Researcher: What is the target, and where does the binder sit?

Modeller: It is a rubrerythrin diiron-binding domain-containing protein from Pelotomaculum propionicicum. The site is a mostly helical surface mixing small, nonpolar and charged side chains. Nothing here comes from an assay: structures and binding effects alike are computed.

Researcher: The target sequence is: MEKQTRLVEILKLALRMEERGYNFYTTLAGLVKDERVKQLALKLAGDEKEHKQIFTQIITEYSGEETLEQDGLDYLNAIGRGSIFPDISGIKGLAEKIDSFKDVLSIAIEAEKDAILLFHELTVRIHSQKVNKIIYKLLEEEKMHLVELRNYLEEV

The starting minibinder, 90 residues long and our first baseline, is: EKEIYIDAAKDAVEKFMEEAEKKGKMSKEEIRKMIKKSAKEVGLDLSEKLIELLTELGSGERDLEAIKKMNEKELVKALIIILKLYEALQ

Structure prediction before any mutation:
């Protein structure tokens, strides 16, 4: 049997992206002094936590054998490598330099774009109706988050 | 709001312990050294009490429920340090 890149590995990529966002926003919230920035970061961390829990559950219960061709895998890996979130060593310095709410919104907007690309690709490739429905709902939520963040950026 | 930091710290400790298990068990003293090094690298001052608590959490010698007893400043420091430790194992 040839080794295949299984859908569960792509779901784990999605989980890792949500985990990075969760860690980033939670840590940022604990380091910033501006209350508006803190509350925005806490809200974003909550959204990431919800998505982490959903992907964890999907991975735990998933028994499908869907696979992904190398070209699709290369695309999804490129999305993961382009993550806007810094490592933990960089976040303290970033938090000290955040002068405006706009900086956090800009990071969040880019993160939402990456999530939309990833979730859209998953909905295209997943044939399980149960799993696809869950991810499609997440995709629609991320689209609405992007709208909300862009509207908020316009107000500041 | 404290609850978010508690949840994040617990998650970070669990991930560190799982990854440390994969790489071979680390001694309590090795974990303590990593904590001190990480604190220096990220520019955080840790009390000896917090260093020992984090060491015990990372080694599995202390129940994760102890995290709930930390104040917010301790929780944020714990979260940053444990996440740094986890990154070091990647």
């Amino acid at each position: 049997m040839e080794k295949q890149t299984r859908l569960v590995e792509i779901l784990k990529l999605a989980l890792r992206m949500e985990e990075r966002g969760y860690n980033f926003y939670t840590t940022l919230a604990g380091l910033v002094k501006d209350e508006r920035v803190k509350q925005l970061a806490l809200k974003l961390a909550g959204d990431e936590k919800e998505h982490k829990q959903i992907f964890t559950q999907i991975i735990t219960e998933y028994s499908g054998e869907e696979t992904l061709e190398q070209d699709g895998l290369d695309y999804l890996n490129a999305i993961g490598r382009g993550s806007i979130f810094p490592d933990i060593s960089g976040i303290k310095g970033l938090a000290e330099k955040i002068d405006s709410f706009k900086d956090v919104l800009s990071i969040a907007i880019e993160a939402e774009k990456d999530a939309i690309l990833l979730f859209h690709e998953l909905t295209v490739r997943i044939h399980s109706q149960k799993v696809n429905k869950i991810i499609y709902k997440l995709l629609e939520e991320e689209k609405m988050h992007l709208v909300e963040l862009r509207n908020y950026l316009e107000e500041v | 709001e404290k609850e978010i930091y508690i949840d994040a710290a617990k998650d970070a400790v669990e991930k560190f312990m799982e990854e440390a298990e994969k790489k071979g068990k680390m001694s309590k003293e090795e974990i303590r050294k990593m904590i001190k090094k990480s604190a220096k690298e990220v520019g955080l001052d840790l009390s000896e009490k917090l260093i020992e608590l984090l060491t015990e959490l990372g080694s599995g010698e202390r129940d994760l429920e102890a995290i709930k007893k930390m104040n917010e400043k301790e929780l944020v420091k714990a979260l940053i340090i444990i996440l740094k430790l986890y990154e070091a194992l990647q």

How does Ile80Val with Glu87Met look for binding?

Modeller: Poor; predicted binding deteriorates sharply. In the binder's fifth helix, Ile80 rests against target Thr27 and Leu31, and Glu87 against target Asp87 and Ile88. The candidate cannot be placed reliably on the target, so contacts do not reveal which change is responsible.

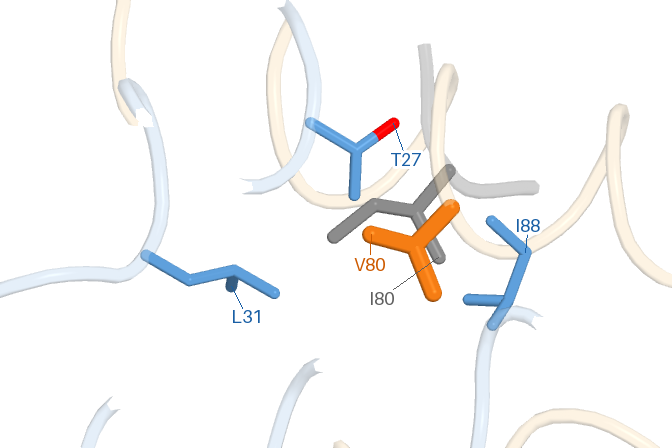
Ile80Val, with the old side chain gray, the new one orange, and target Thr27, Leu31 and Ile88 blue. The close-ups each come from a single predicted structure, whose polar contacts are dashed; the discussion ignores those that don't recur across predictions.

Researcher: Tell me plainly whether Tyr5His with Glu87Ile helps or harms binding.

Modeller: It harms predicted binding greatly. Tyr5, in the binder's first helix, lies over target Thr26 and Gly30 and hydrogen-bonds to the backbone of Ala29 and Gly30. Histidine may cover that patch poorly, but no dependable pose emerges, and Glu87Ile could contribute.

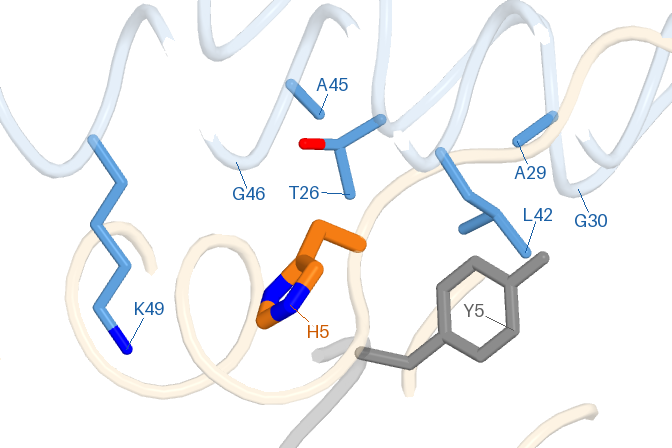
Tyr5His laid onto the baseline pose, near target Thr26, Ala29, Gly30 and Leu42.

Researcher: Is binding diminished with Tyr5His and Gly43Gln?

Modeller: Yes, heavily, in the prediction. The binder sits differently, with His5 hydrogen-bonding to target Gln39 and touching Leu42. Binder loop residue 43 goes from grazing target Lys92 to leaning on it. Both histidine candidates fare badly, which casts suspicion on that change without isolating it.

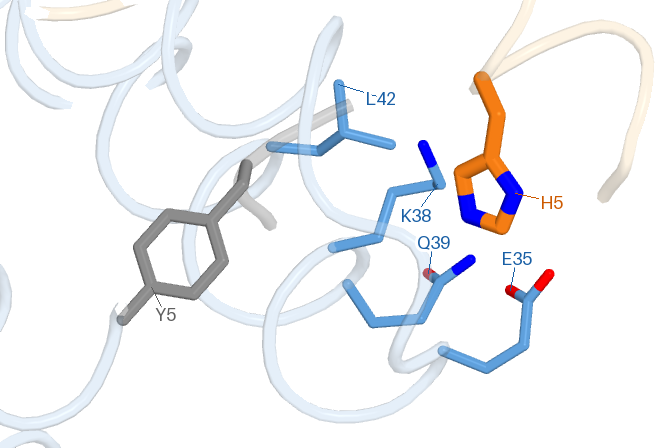
Tyr5His with the old binder laid onto the new pose, near target Glu35, Lys38, Gln39 and Leu42.

Researcher: Does Leu83Tyr compromise binding relative to the baseline?

Modeller: Yes, modelled binding suffers severely. Both side chains meet target Asn23 and Ile88 from the fifth helix. However, binder Tyr5 and Leu79 lose target Thr26, and binder Ala8 loses its backbone hydrogen bond to target Tyr22. The larger ring may prevent both helices from seating closely.

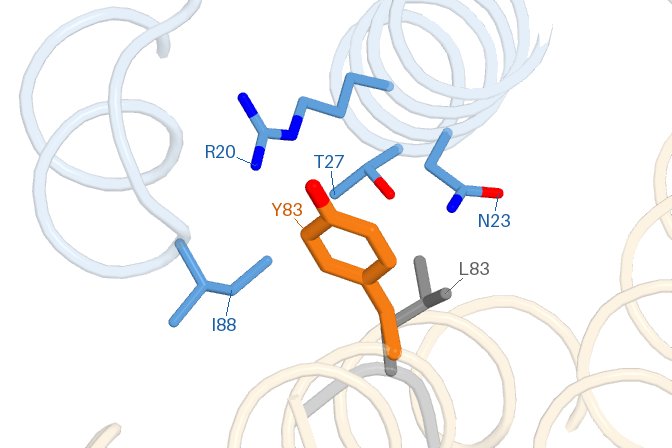
Leu83Tyr beside target Arg20, Asn23, Thr27 and Ile88.

Researcher: Is Asp7Glu likely to hurt the interaction?

Modeller: No, it is predicted to stay about the same. This first-helix position keeps its salt bridge to target Lys49, and the longer glutamate also lies against that lysine. Either acid apparently serves, and the baseline keeps Asp7.

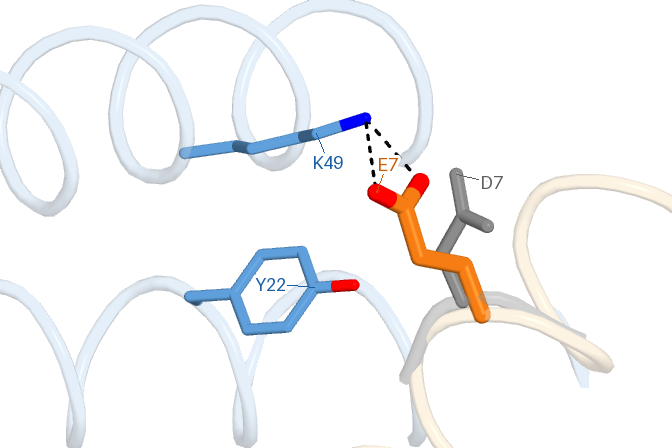
Asp7Glu with target Tyr22 and Lys49.

Researcher: True or false: with Lys15Arg and Leu83Met, the binder no longer binds as well as the baseline.

Modeller: True; it is expected to bind far less well. In the first helix, Arg15 keeps lysine's salt bridge to target Glu19 and adds packing there, while Met83 retains target Asn23 and Ile88. Binder Ile4 gains contacts with target Tyr22 and Ala45, but binder Tyr5 loses its hydrogen bond to target Ala29. These shifts do not readily explain so large a drop.

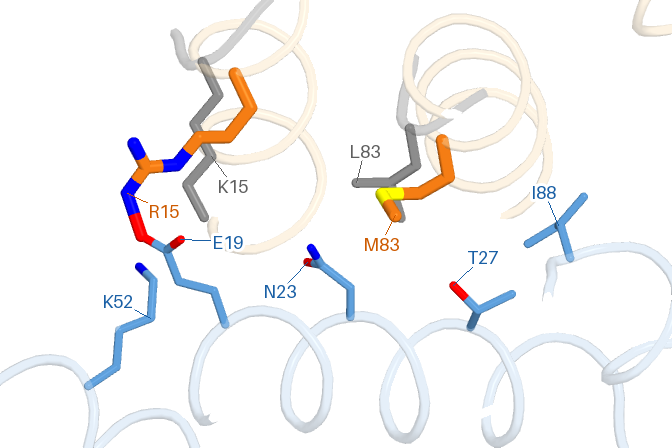
Leu83Met and Lys15Arg among target Glu19, Asn23, Thr27, Lys52 and Ile88.

Researcher: How does Glu87Gly look for binding?

Modeller: Unremarkable, with computed binding essentially unchanged, so Glu87 stays. Glycine gives up contact with target Asp87 and Ile88, but also removes a negative charge beside that aspartate. The effects may cancel, or this side chain may simply contribute little.

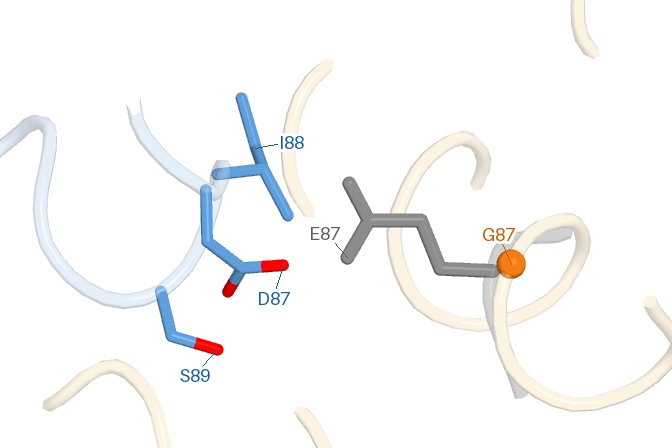
Glu87Gly opposite target Asp87, Ile88 and Ser89.

Researcher: Does Leu79Ile help or harm?

Modeller: It harms predicted binding. Leu79, in the fifth helix, presses on target Thr26, whereas isoleucine only brushes Thr26 and Thr27. Binder Tyr5 also loses its hydrogen bond to target Ala29. Isoleucine is equally large but branches nearer the backbone, so shape probably matters here.

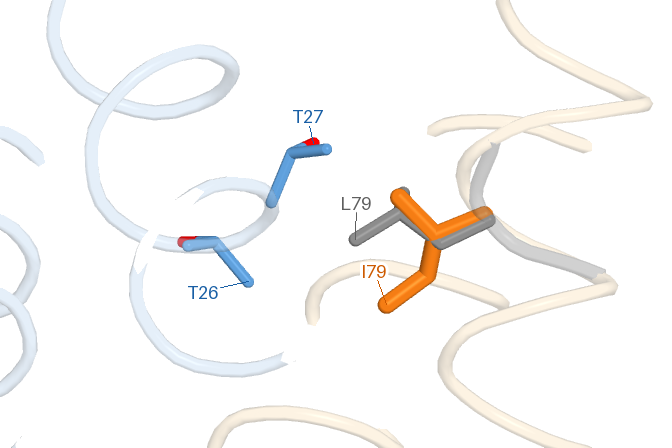
Leu79Ile next to target Thr26 and Thr27.

Researcher: Is binding diminished in the candidate with Asp7Tyr and Lys84Trp?

Modeller: Yes, the predicted loss is large. Tyr7 touches target Lys49 but cannot form the salt bridge. In the fifth helix, Trp84 keeps contact with target Ile88 but drops lysine's hydrogen bond to Ser89. Binder Tyr5 also loses target Thr26, and binder Ala8 its hydrogen bond to target Tyr22. Lost polar pairings or added bulk could be responsible, at either position.

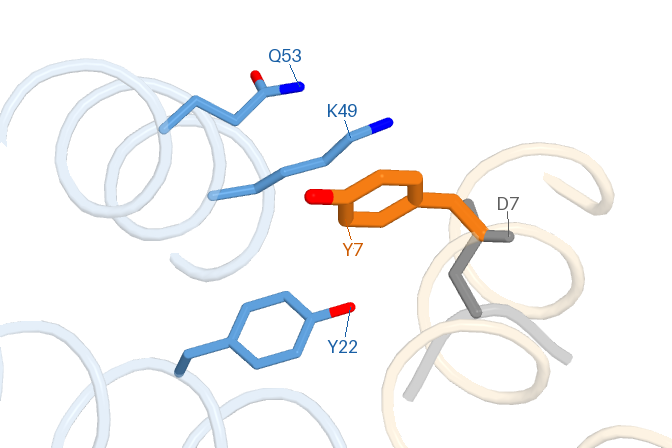
Asp7Tyr alongside target Tyr22, Lys49 and Gln53.

Researcher: Do Tyr5Leu and Glu72Arg together compromise binding?

Modeller: Yes, badly, according to the prediction, and there is no trustworthy pose. Leucine removes the ring over target Gly30. Glu72, in the fifth helix, had a salt bridge with target Lys38, which arginine would tend to repel. Either loss could matter.

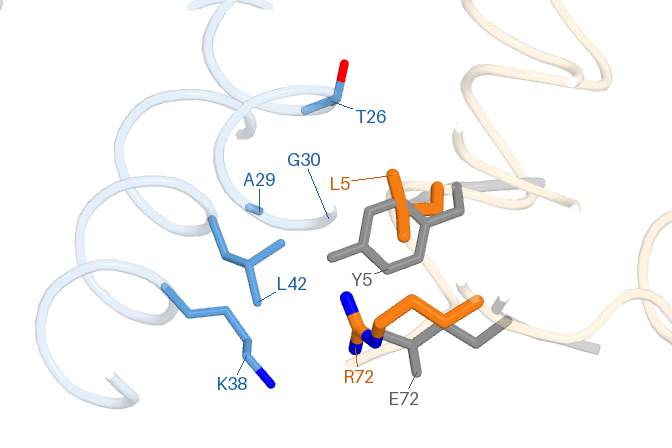
Tyr5Leu and Glu72Arg with target Thr26, Ala29, Gly30, Lys38 and Leu42.

Researcher: Would Asp11Tyr be likely to hurt the interaction?

Modeller: No, modelled binding holds about level. This first-helix position trades a salt bridge with target Lys52 for a hydrogen bond to target Glu19 and packing against Glu19, Tyr22 and Lys52. Meanwhile binder Tyr5 and Ile80 lose target Thr26 and Thr27, respectively. Gains and losses seem to balance, and Asp11 is retained.

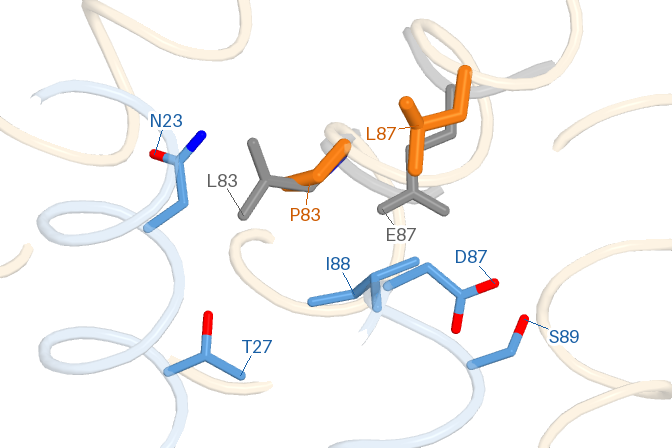
Asp11Tyr facing target Glu19, Tyr22, Asn23 and Lys52.

Researcher: True or false: with Glu1Ser and Lys15Gln, binding falls below the baseline.

Modeller: False; predicted binding improves, and this candidate becomes the baseline. Glu1 only skimmed target Leu42, and Ser1 has no lasting contact. Lys15 paired with target Glu19 but sat near the positive Lys52; neutral Gln15 lightly touches target Glu19 and Asn23. Relieving that repulsion may outweigh losing the salt bridge, though neither change is isolated. Target Thr26 also swaps binder Tyr5 for Ile4, and binder Ile80 loses target Thr27.

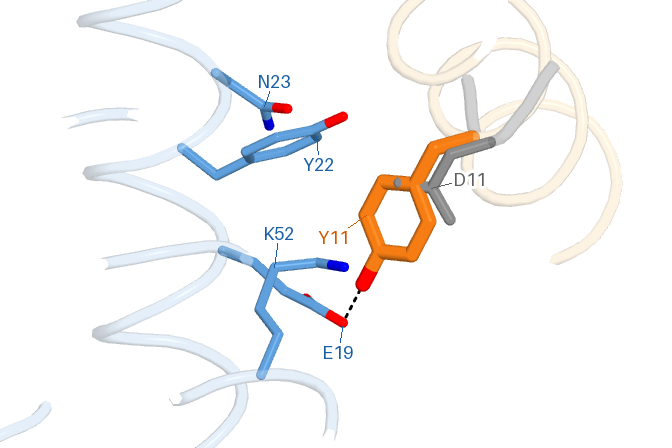
Lys15Gln near target Glu19, Asn23 and Lys52.

Researcher: How does Tyr5Phe look for binding?

Modeller: Promising: computed binding improves, and Phe5 joins Ser1 and Gln15 in the baseline. Just before this change, Tyr5 contacts only target Gly30, without its original hydrogen bonds. Phenylalanine covers both Ala29 and Gly30. Such small residues leave a shallow surface for a flat ring, and shedding an unpaired hydroxyl plausibly lets it settle there. Elsewhere, binder Asp11 gains target Tyr22, while binder Ile4 loses target Thr26.

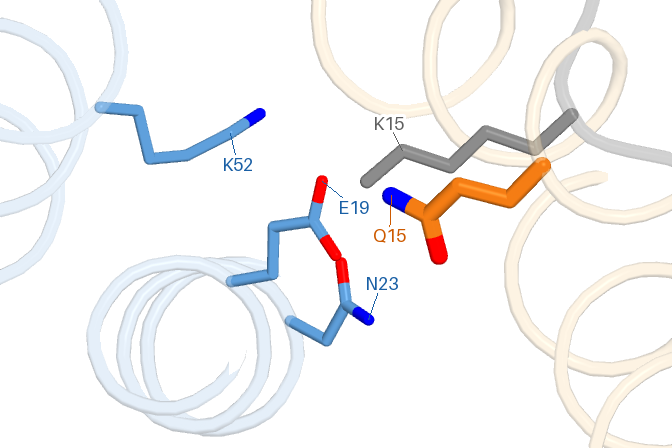
Tyr5Phe with target Thr26, Ala29, Gly30, Lys38 and Leu42.

Researcher: Before going further, does that account need any correction?

Modeller: Yes. One candidate belongs between Tyr5Leu with Glu72Arg and Asp11Tyr: Leu83Pro with Glu87Leu, made from the starting design. It is predicted to bind far worse and is not carried forward. Leu83 had rested on target Asn23 and Ile88, and Glu87 on target Asp87 and Ile88, but the candidate has no reliable placement. Proline lacks the backbone hydrogen that a helix uses for bonding and may distort the fifth helix, although its effect is not separated from that of Glu87Leu.

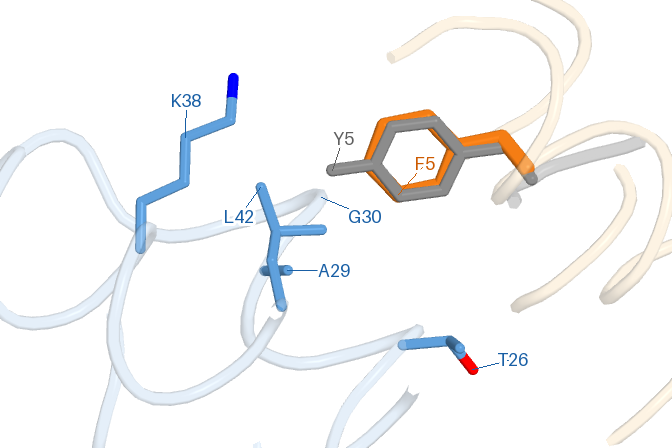
Tyr5Phe beside target Ala29 and Gly30.

Researcher: Returning to the baseline with Phe5, tell me plainly whether the binder changes Glu19Ala and Val42Phe help or harm.

Modeller: They harm predicted binding. Binder position 19, in the first helix, has no stable target contact either way. In the second helix, Phe42 keeps valine's backbone hydrogen bond to target Lys92 and adds packing against Ile88 and Lys92. The contacts do not explain the decline.

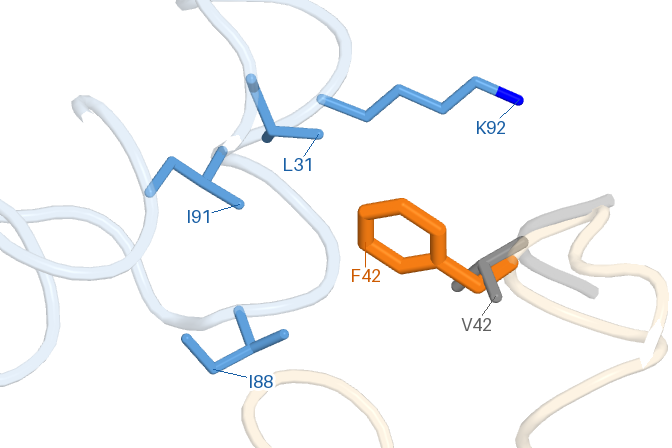
Val42Phe near target Leu31, Ile88, Ile91 and Lys92.

Researcher: Is binding diminished with Asp7Val and Val42Trp?

Modeller: Yes, it is expected to weaken. Val7 forfeits the salt bridge to target Lys49, while Trp42 spreads across target Leu31, Ile88, Ser89 and Lys92. Binder Asp11 switches from target Lys52 to Lys49 and hydrogen-bonds to Tyr22, which binder Ala8 no longer holds. Disturbing the first helix may cost more than the ring gains, but either change could be the cause.

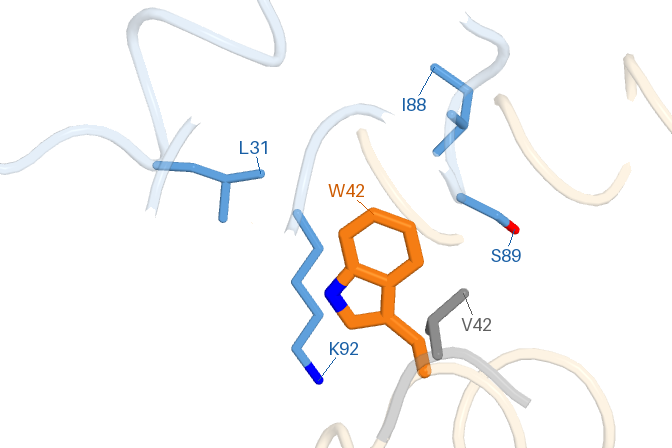
Val42Trp against target Leu31, Ile88, Ser89 and Lys92.

Researcher: Does Phe5Glu compromise binding relative to the baseline?

Modeller: Yes, modelled binding is worse. The ring's contact with target Ala29 and Gly30 disappears, the binder shifts pose, and Glu5 scarcely reaches target Gly46. A charged side chain probably suits the shallow patch poorly.

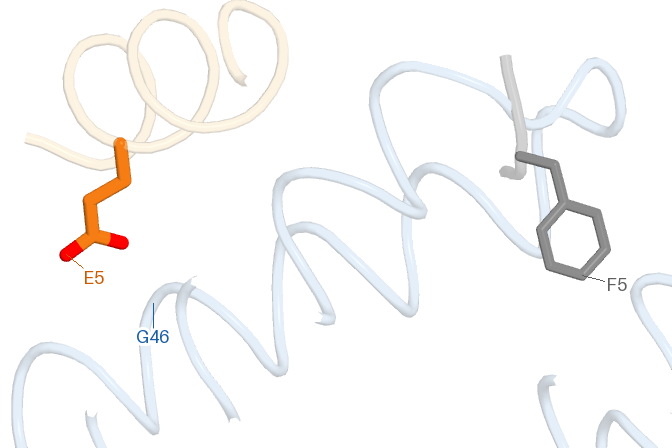
Phe5Glu with the old binder laid onto the new pose, near target Gly46.

Researcher: Which design comes out best overall?

Modeller: The one carrying Glu1Ser, Tyr5Phe and Lys15Gln, which has a confidently modelled interface and is predicted to bind better than the start: SKEIFIDAAKDAVEQFMEEAEKKGKMSKEEIRKMIKKSAKEVGLDLSEKLIELLTELGSGERDLEAIKKMNEKELVKALIIILKLYEALQ

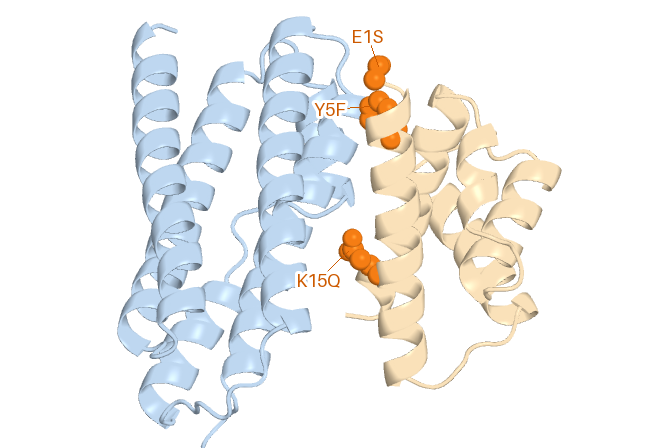
The whole final complex, with the target pale blue, the binder pale orange and the changed side chains as orange spheres.

Researcher: What does this target want from a binder?

Modeller: The predictions favor an interface carried by the first and fifth helices. On the first, they favor Phe5 over target Ala29 and Gly30, Ile4 against target Leu42, small Ala8 beside target Tyr22, and an acid at position 7 for target Lys49. Position 11 accepts aspartate or tyrosine. Neutral Gln15, favored together with Ser1, hydrogen-bonds to target Asn23 in the final complex.

On the fifth, they favor keeping aliphatic side chains: Val76 on target Gly30, Leu79 on target Thr26 and Thr27, Ile80 on target Leu31, and Leu83 on target Asn23 and Ile88. Binder Glu72 pairs with target Lys38, while the Glu87 side chain appears dispensable.

They disfavor glutamate at binder position 5, isoleucine at 79 and tyrosine at 83. Histidine or leucine at 5, proline or methionine at 83, and large rings at 42 are also suspect, though they appear only in paired changes. Extra contact alone does not ensure better predicted binding.